# Reshaping a minibinder against an NlpC/P60 protein

The target is an NlpC/P60 domain-containing protein from Streptosporangiales, and the sequence used here may be just one domain of it.

Target sequence: MVTSAATIGASLLVAGPVQAAAAPQQAATVSALTSVSKARAAKQKSRANYAVRYAYKQIGDPYRYGGTGPGSWDCSGLAGGSWRKAGVKLPRTTQQIYRAVKFKVSWKGAVAGDLLFFYGGKSHMGIYVGNGYMIHAPGSGRRVKKVKLNSYYKRNFSGAVRPGY

Starting minibinder, 66 residues: QQDDQDDLAEFFQAAKQFYNRLRRRRGGSSDDSRRIEQLFRDFEKNGHITEEEFDEMMALMKKMAQ

Backbone model:
């Protein structure tokens, strides 16, 4: 009774992705590269937001040398744990994290989620949360806390990195 | 399954391939081409890039593609 009108021009989806590794041709336009860069930045921002929210939830947890959570942390354990929950695996120590994260940022260029490093040996770190504040595990006998990045921190700043970028 | 450690390096590889196509079409060397090539060499040598250097690289390649 009802005839199928399923005569379909189904060849619409012939063009595969323009970007292929070892592939025949690179997409030649700067527009394609810019779109990829924007998508990368958006994914990274989403993960940074998650890492920041995770770090906020740890405020009040005690500092513990070698702590990687849950419930107690050292400085790199908190930073690494927060970013691991966001889907970015970082190495264990402060110095290893600085070396592994290849996208370096300046003091003025830091945005929420960036990791801030202090002292010449990069012996301390925290997670920048915006508006001139960071969250860190400050040391033995103390607890994870949010601190204002005053002139003392600025003078002792020794680098920053943007994970997941 | 490593999902992030390679992301920037992969982007740089794509950017380098795109740059090589642009340079082939235009030929010759310029201050912009020398600067872009220096940024690629610095990343390959040092294993890192600053935000300012990354933004400069993107701006120079956009200029070159006009």
């Amino acid at each position: 009774m009802v005839t199928s009108a399923a005569t379909i021009g189904a060849s619409l989806l012939v063009a595969g992705p323009v970007q292929a590794a070892a592939a025949p041709q690179q997409a030649a336009t700067v527009s394609a590269l810019t779109s990829v860069s924007k998508a990368r930045a958006a994914k990274q921002k989403s993960r940074a937001n998650y890492a920041v929210r995770y770090a906020y939830k740890q405020i009040g947890d005690p500092y513990r040398y070698g702590g990687t959570g849950p419930g107690s942390w050292d400085c790199s354990g908190l930073a690494g744990g927060s970013w691991r929950k966001a889907g970015v695996k970082l190495p264990r120590t402060t110095q290893q994290i600085y070396r592994a994260v290849k996208f370096k940022v300046s003091w003025k260029g830091a945005v929420a989620g960036d990791l801030l490093f202090f002292y010449g040996g990069k012996s301390h770190m925290g997670i920048y949360v915006g508006n001139g504040y960071m969250i860190h595990a400050p040391g033995s006998g103390r607890r994870v806390k949010k601190v204002k990045l005053n002139s003392y921190y600025k003078r002792n700043f020794s680098g920053a990195v943007r994970p997941g970028y | 399954q490593q999902d992030d450690q390679d992301d920037l390096a992969e982007f740089f590889q794509a950017a380098k391939q795109f740059y090589n196509r642009l340079r082939r079409r235009r030929g010759g060397s310029s201050d912009d081409s020398r600067r872009i090539e220096q940024l690629f060499r610095d990343f390959e040598k040092n294993g890192h890039i600053t935000e300012e250097e990354f933004d400069e690289m993107m701006a120079l390649m956009k200029k070159m593609a006009q």

The site has two main parts. A target helix presents Val30, Leu33, Val36, Ser37 and Arg40, met chiefly by binder Phe11 and Phe18 from helix 1 and Met58 and Ala65 from helix 3. Nearby, the target's Lys102–Lys104 stretch pairs its backbone with binder Ile49 and Glu51, while target Phe103 and Tyr165 receive binder Phe54.

Every structure and binding outcome here comes from computation, not experiment. Each variant is built on the working design, the best one so far, and compared with it.

## 1. Q5N and F18L

Following Q5N and F18L, the target is predicted to be bound better than by the starting design. Both changes lie in helix 1. Binder Gln5 has no lasting partner, whereas the shorter Asn5 hydrogen-bonds to the backbone of target Ala100 and rests against Lys102. Binder Leu18 keeps the phenylalanine's contacts with target Thr29 and Val30 and adds Leu33, a natural partner for an aliphatic side chain. Either change could supply the gain, and both enter the working design.

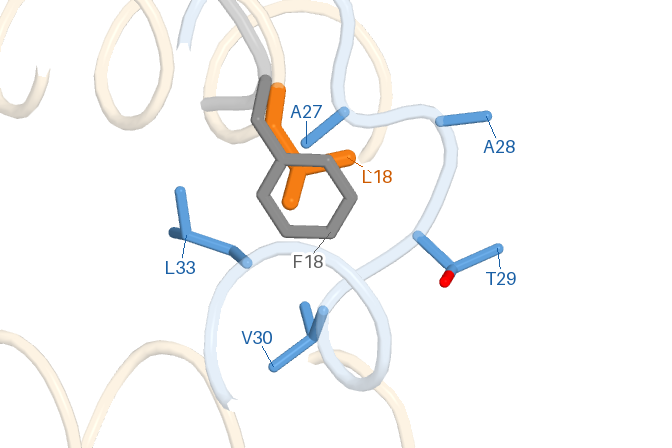
F18L beside target Thr29, Val30 and Leu33, with the old side chain in gray, the new one in orange and target residues in blue. Dashes in these pictures mark polar contacts in a single prediction; the text follows the consensus of the predictions, so the two can differ.

## 2. L8I and R21M

The predicted effect of L8I and R21M on binding, judged against the working design, is a reduction. In helix 1, binder Leu8 only grazes target Arg40, Lys102, Phe103 and Tyr165, and Ile8 sits more firmly against the last three. Binder Met21, however, cannot replace the arginine's hydrogen bond to the backbone of target Ala27 and merely brushes Gln26. The binder also shifts. The lost bond or isoleucine's branching near the backbone may be responsible, and neither change is kept.

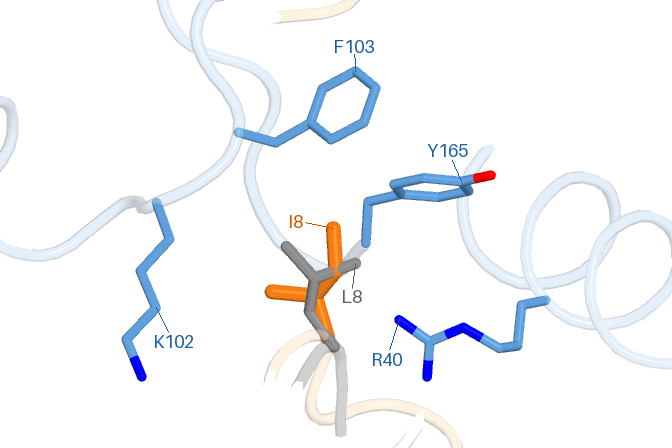
L8I among target Arg40, Lys102, Phe103 and Tyr165.

## 3. D55E

So here's the deal with the D55E variant: it is expected to bind the target about as well as the working design. Neither acid at this helix 3 position holds on to the target, so the extra methylene probably has little to act on. Binder Leu8 gains contact with target Lys102 without evident benefit, and Asp55 stays.

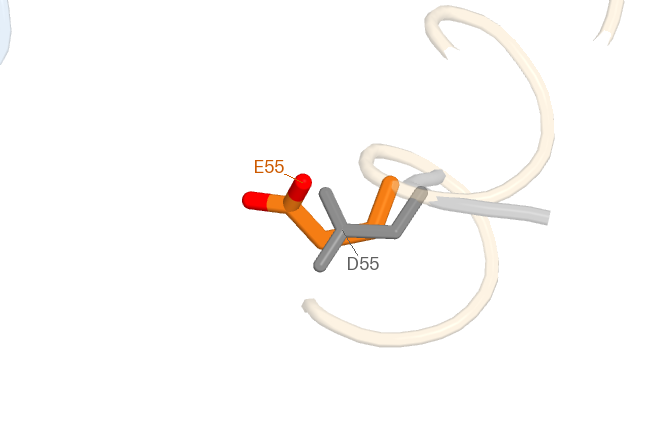
D55E, with no target residue near enough to draw.

## 4. E10P and F11H

Following E10P and F11H, predicted binding is far weaker than with the working design. Binder Glu10 has no regular partner, but Phe11 lies across target Leu33, Val36, Ser37 and Arg40. Histidine offers this partly nonpolar surface a smaller, more polar ring, and proline may disrupt helix 1. The variant cannot be placed reliably on the target, so these explanations remain inferences. Both changes are dropped.

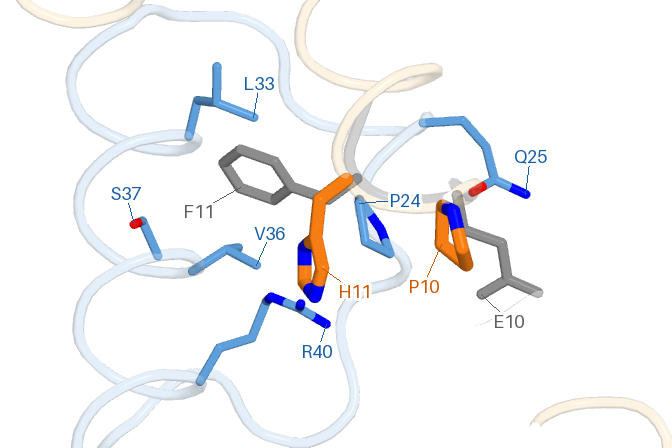
F11H and E10P laid onto the earlier design's pose, near target Leu33, Val36, Ser37 and Arg40.

## 5. F54K and K62Q

The computed effect of F54K and K62Q on binding is a large reduction. In the working design's helix 3, Phe54 nestles against target Phe103 and Tyr165, and binder Lys62 lies along target Val30 and Thr34. No trustworthy arrangement emerges for the variant. Putting a charge in place of a ring within an aromatic cluster is a plausible cause, though K62Q may contribute. The working design stands.

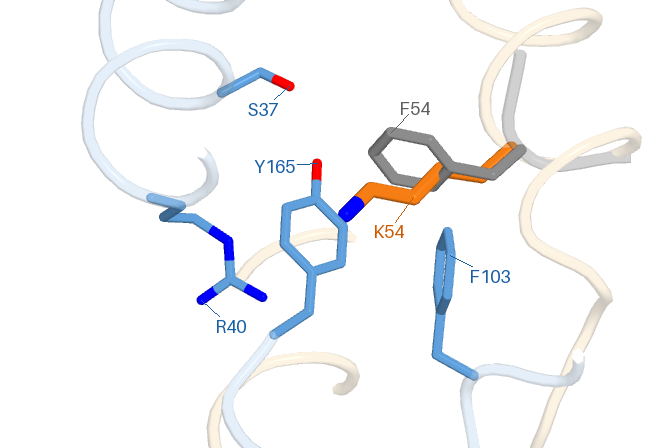
F54K overlaid on the earlier design's pose, beside target Phe103 and Tyr165.

## 6. D7Q and K62Y

Here is how the D7Q and K62Y variant fares: it is predicted to bind far worse. Binder residue 7 trades a backbone-mediated hydrogen bond with target Arg40 for one with Arg47, and meets target Val88 and Gly164. Binder Tyr62 keeps target Val30, reaches Leu33 and hydrogen-bonds to Thr34. These attractive contacts belong to a different binding pose, so they cannot simply be added to the old interface. Neither change is retained.

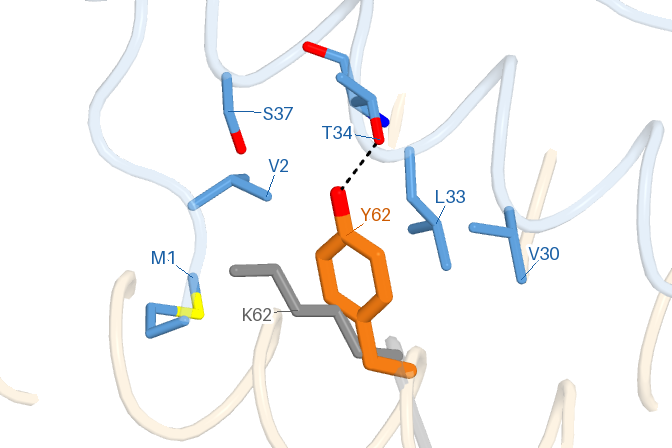
K62Y near target Val30, Leu33 and Thr34, with the old binder laid onto the new pose.

## 7. L8N

Following L8N, the target is expected to be bound far worse than by the working design. Binder Leu8 only skims the patch around target Phe103 and Tyr165, yet with asparagine there the complex has no dependable geometry. A small polar amide probably suits those aromatic neighbours poorly. Even a light contact can mark a sensitive position, and Leu8 stays.

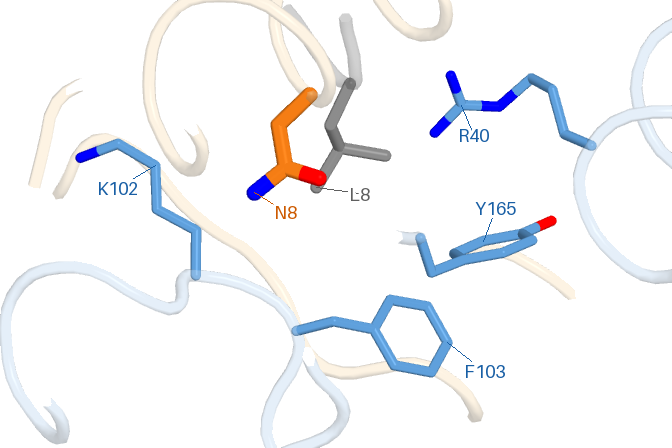
L8N placed on the earlier design's pose, among target Arg40, Lys102, Phe103 and Tyr165.

## 8. F11Y and M58R

Judged against the working design, the modelled effect of F11Y and M58R is a large loss of binding. Binder Phe11 and Met58 both lean on target Leu33. The changes bring a hydroxyl and a positive charge toward that hydrocarbon side chain, and either could be costly to bury. With no reliable placement for the variant, the cause stays open. Both are discarded.

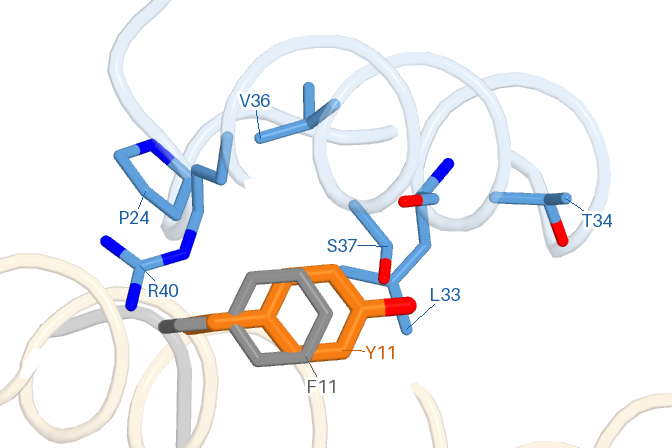
F11Y laid onto the earlier design's pose, facing target Leu33, Val36, Ser37 and Arg40.

## 9. E51V

The story with E51V is that it binds far worse in the prediction. In helix 3, binder Val51 preserves the glutamate's contact with target Phe103 and its backbone hydrogen bond with Lys104. It also touches target Arg162, but the salt bridge to that residue is gone. The binder shifts, and its Phe11 and Lys62 lose target Arg40 and Val30, respectively. The charge pair likely helps hold the binder in register, and Glu51 remains.

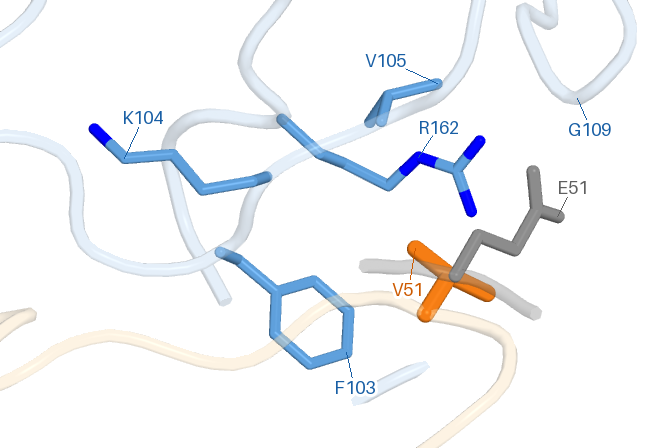
E51V beside target Phe103, Lys104 and Arg162.

## 10. L8P and E10A

Following L8P and E10A, computed binding falls far below that of the working design. No convincing bound structure results. Proline removes binder Leu8's light contact with the patch around target Phe103, and it lacks the backbone hydrogen that a helix uses for bonding. That makes it a likelier culprit than the loss of binder Glu10, which has no consistent partner, although the pair does not separate them. Neither is kept.

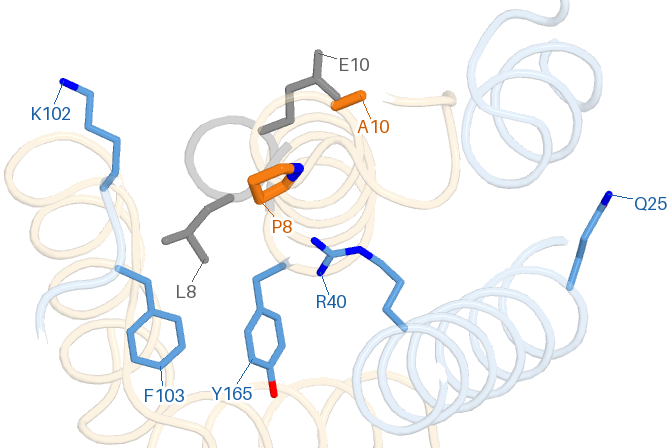
L8P and E10A with target Arg40, Lys102, Phe103 and Tyr165.

## 11. D4I and F11M

The expected effect of D4I and F11M on binding is a steep reduction. Binder Asp4 touches target Gly164, but what Ile4 does is unknown because the variant's position is uncertain. Methionine keeps binder residue 11 nonpolar, yet a flexible chain may cover target Leu33 and Val36 less well than a flat ring. Both changes are set aside.

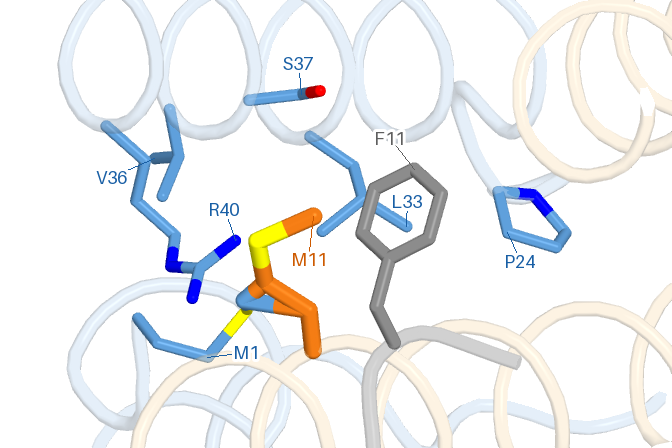
F11M near target Leu33, Val36, Ser37 and Arg40.

## 12. D4V

So here's the deal with the D4V variant: it is predicted to bind the target better. Near the start of helix 1, binder Asp4 simply rests against target Gly164. Val4 forms a backbone-to-backbone hydrogen bond with that glycine and tucks among target Val88, Leu90, Val101 and Pro163. Binder Gln1 also gains contact with target Gly87 and hydrogen bonds to the backbones of Arg84 and Val88. Removing the charge plausibly lets the binder's N-terminal end settle against these loops. D4V joins the working design.

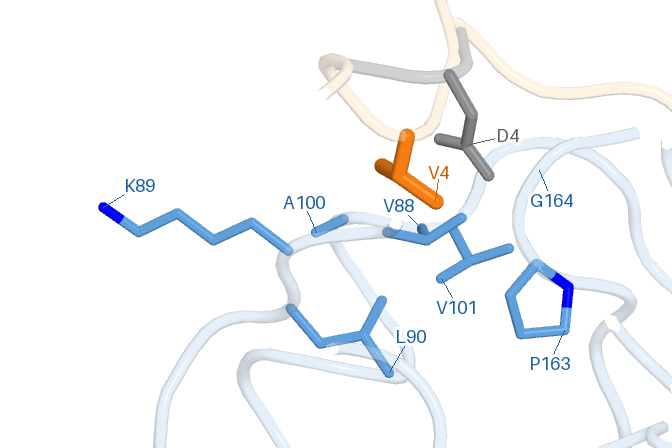
D4V among target Val88, Leu90, Val101, Pro163 and Gly164.

## 13. L8F

Following L8F, modelled binding is far poorer than with the working design. Binder Leu8 now sits against target Lys102 and Phe103 and shares a backbone hydrogen bond with Tyr165. Phe8 meets both target aromatics but loses that bond and the Lys102 contact, while binder Gln1 and Val4 lose their hold on target Val88. The ring may be too bulky to let the start of helix 1 lie close. Leu8 is retained.

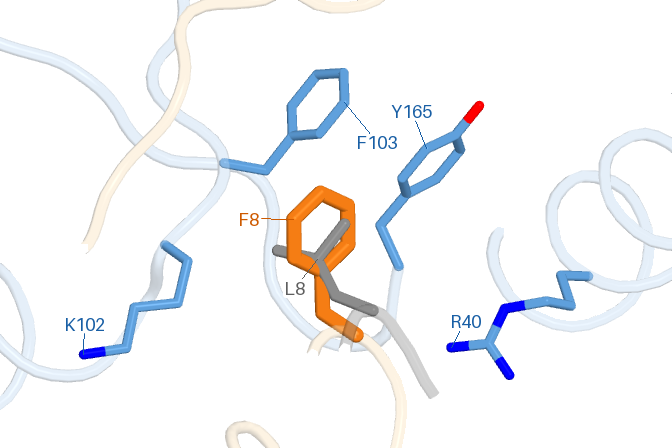
L8F beside target Arg40, Lys102, Phe103 and Tyr165.

## 14. N5D and F11L

The predicted effect of N5D and F11L, judged against the working design, is a large drop in binding. Binder Asn5 hydrogen-bonds to the backbones of target Ala100 and Lys102, and aspartate lacks its amide donor. Binder Leu11 offers the target helix less surface than phenylalanine. Either could explain why no credible complex emerges, and neither change goes forward.

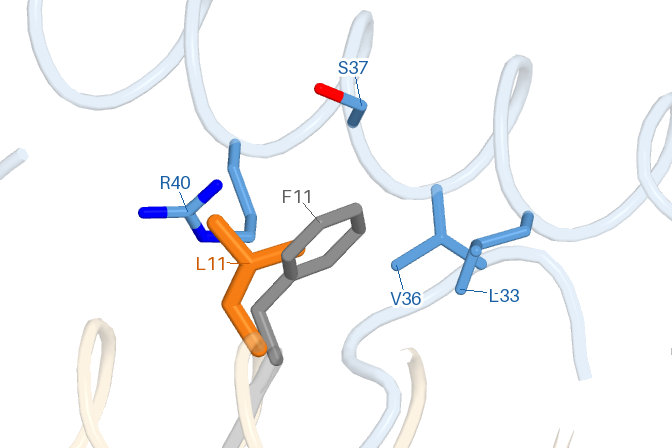
F11L overlaid on the earlier design's pose, against target Leu33, Val36, Ser37 and Arg40.

## 15. N5L and F54H

As for the N5L and F54H variant, it is expected to bind far worse. Binder Leu5 gives up the asparagine's hydrogen bonds and finds no stable partner, and binder Gln1 loses target Arg84, Gly87 and Val88. Binder His54 stays against target Phe103 and Tyr165, even adding a hydrogen bond to the tyrosine. The visible losses cluster at the binder's N-terminus, but the more polar ring may also carry a cost. Both changes are dropped.

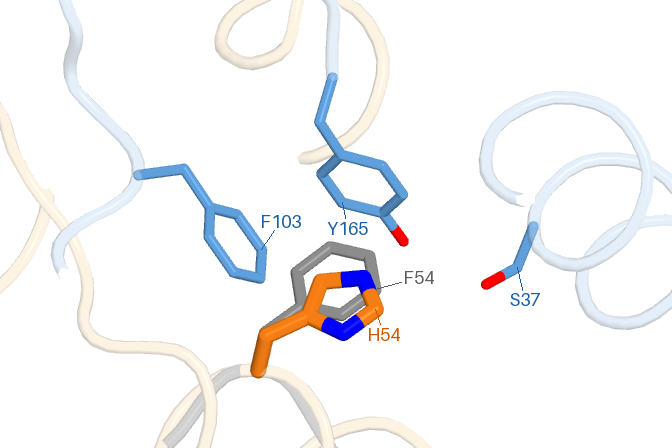
F54H beside target Phe103 and Tyr165, with the old binder laid onto the new pose.

## 16. V4S and D7E

Following V4S and D7E, the target is predicted to be bound better than by the working design. Binder Ser4 leaves the valine's nonpolar cluster but still hydrogen-bonds to the backbone of target Gly164, lying against it and Tyr165. Binder Gln1 exchanges its earlier contacts for target Leu90 and Val101, formerly the valine's partners, and pairs its backbone with target Lys89.

Binder Asp7 has a salt bridge to target Lys43 and a backbone-mediated hydrogen bond with Arg40, whereas the longer Glu7 forms a salt bridge with Arg40 itself. The gain could come from this charge pair, the rearranged N-terminus or both. Both changes are carried forward.

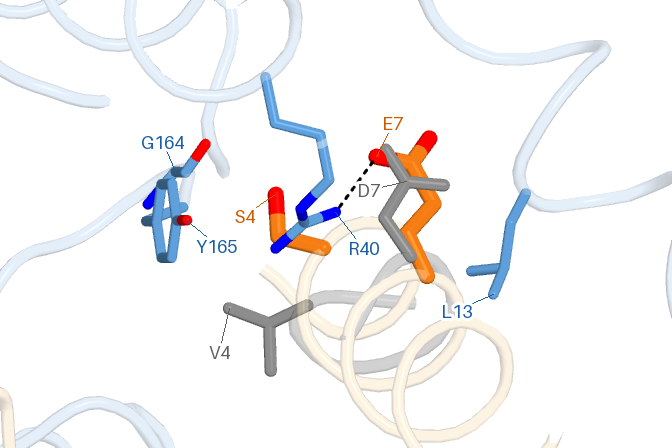
V4S and D7E near target Arg40, Gly164 and Tyr165, with the old binder laid onto the new pose.

## 17. F11T

The computed effect of F11T on binding is a large reduction. Binder Phe11 covers target Leu33, Val36 and Ser37, and with threonine there the binder has no well-defined place on the target. This change isolates position 11, suggesting that a short, polar side chain cannot stand in for the broad ring. Phe11 stays.

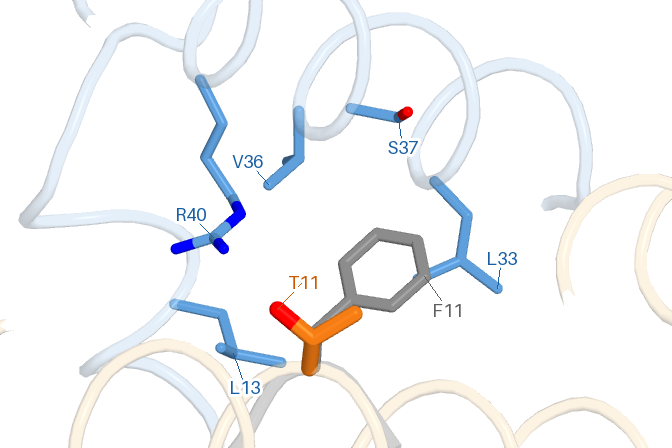
F11T laid onto the earlier design's pose, near target Leu33, Val36, Ser37 and Arg40.

## 18. F11T and R25Q

Here's the deal with the F11T and R25Q variant: it is predicted to bind worse than the working design. Binder Thr11 makes only glancing contact with target Pro24, Leu33, Ser37 and Arg40, and binder Leu18 loses target Leu33. Neither Arg25 nor Gln25, in binder helix 1, engages the target consistently, so the contacts do not explain why the loss is milder than with F11T alone. Neither change is kept.

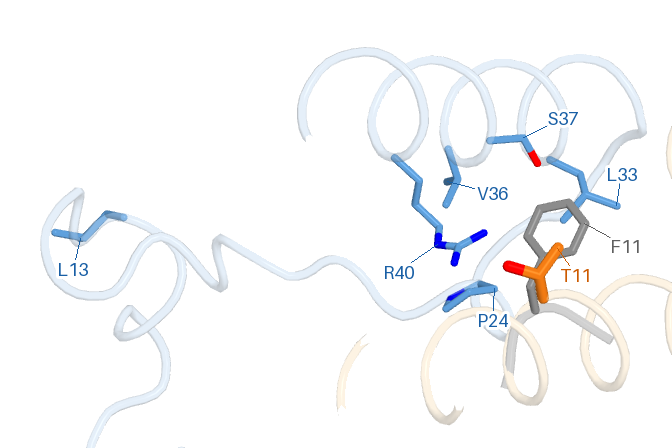
F11T with target Pro24, Leu33, Ser37 and Arg40.

## The final design

The best design is variant 16, which carries D4S (by way of valine), Q5N, D7E and F18L. It is predicted to bind far better than the starting design, and its interface is modelled with confidence.

Final sequence: QQDSNDELAEFFQAAKQLYNRLRRRRGGSSDDSRRIEQLFRDFEKNGHITEEEFDEMMALMKKMAQ

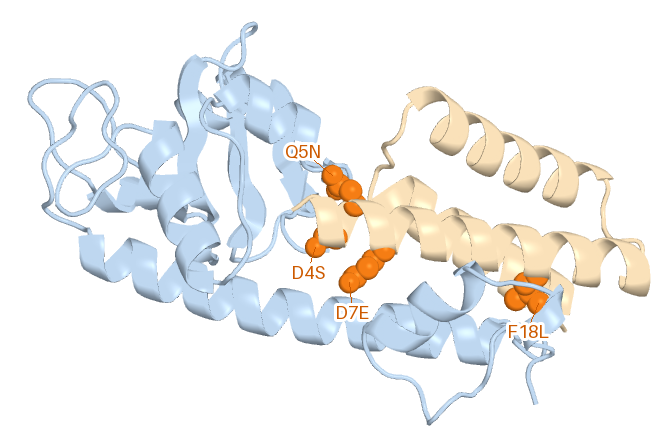
The whole final complex, with the target in pale blue, the binder in pale orange and side chains that differ from the start as orange spheres.

## What this target wants from a binder

The predictions favor nonpolar cover for the target helix around Val30 and Leu33, supplied by binder Phe11, Leu18 and Met58. Every variant that replaces Phe11 fares worse, although only threonine is tested alone. Around target Lys102 and Phe103, they favor leucine at binder position 8 and, less directly, phenylalanine at 54. Binder Ile49 and Glu51 provide backbone pairing there, and the acid at 51 complements target Arg162.

The favored changes gather mostly near the binder's N-terminus: an uncharged residue at 4 that hydrogen-bonds to target Gly164, asparagine at 5 for the target's backbone, and glutamate at 7 for target Arg40. The last two, like Leu18, are supported only as members of paired changes.

The predictions argue against a small polar or bulky aromatic residue at binder position 8, and against losing the salt bridge at 51. Paired changes also caution against proline in helix 1 and against charged or polar residues at 54 and 58. New contacts deserve little trust when they cost the binder its established ones.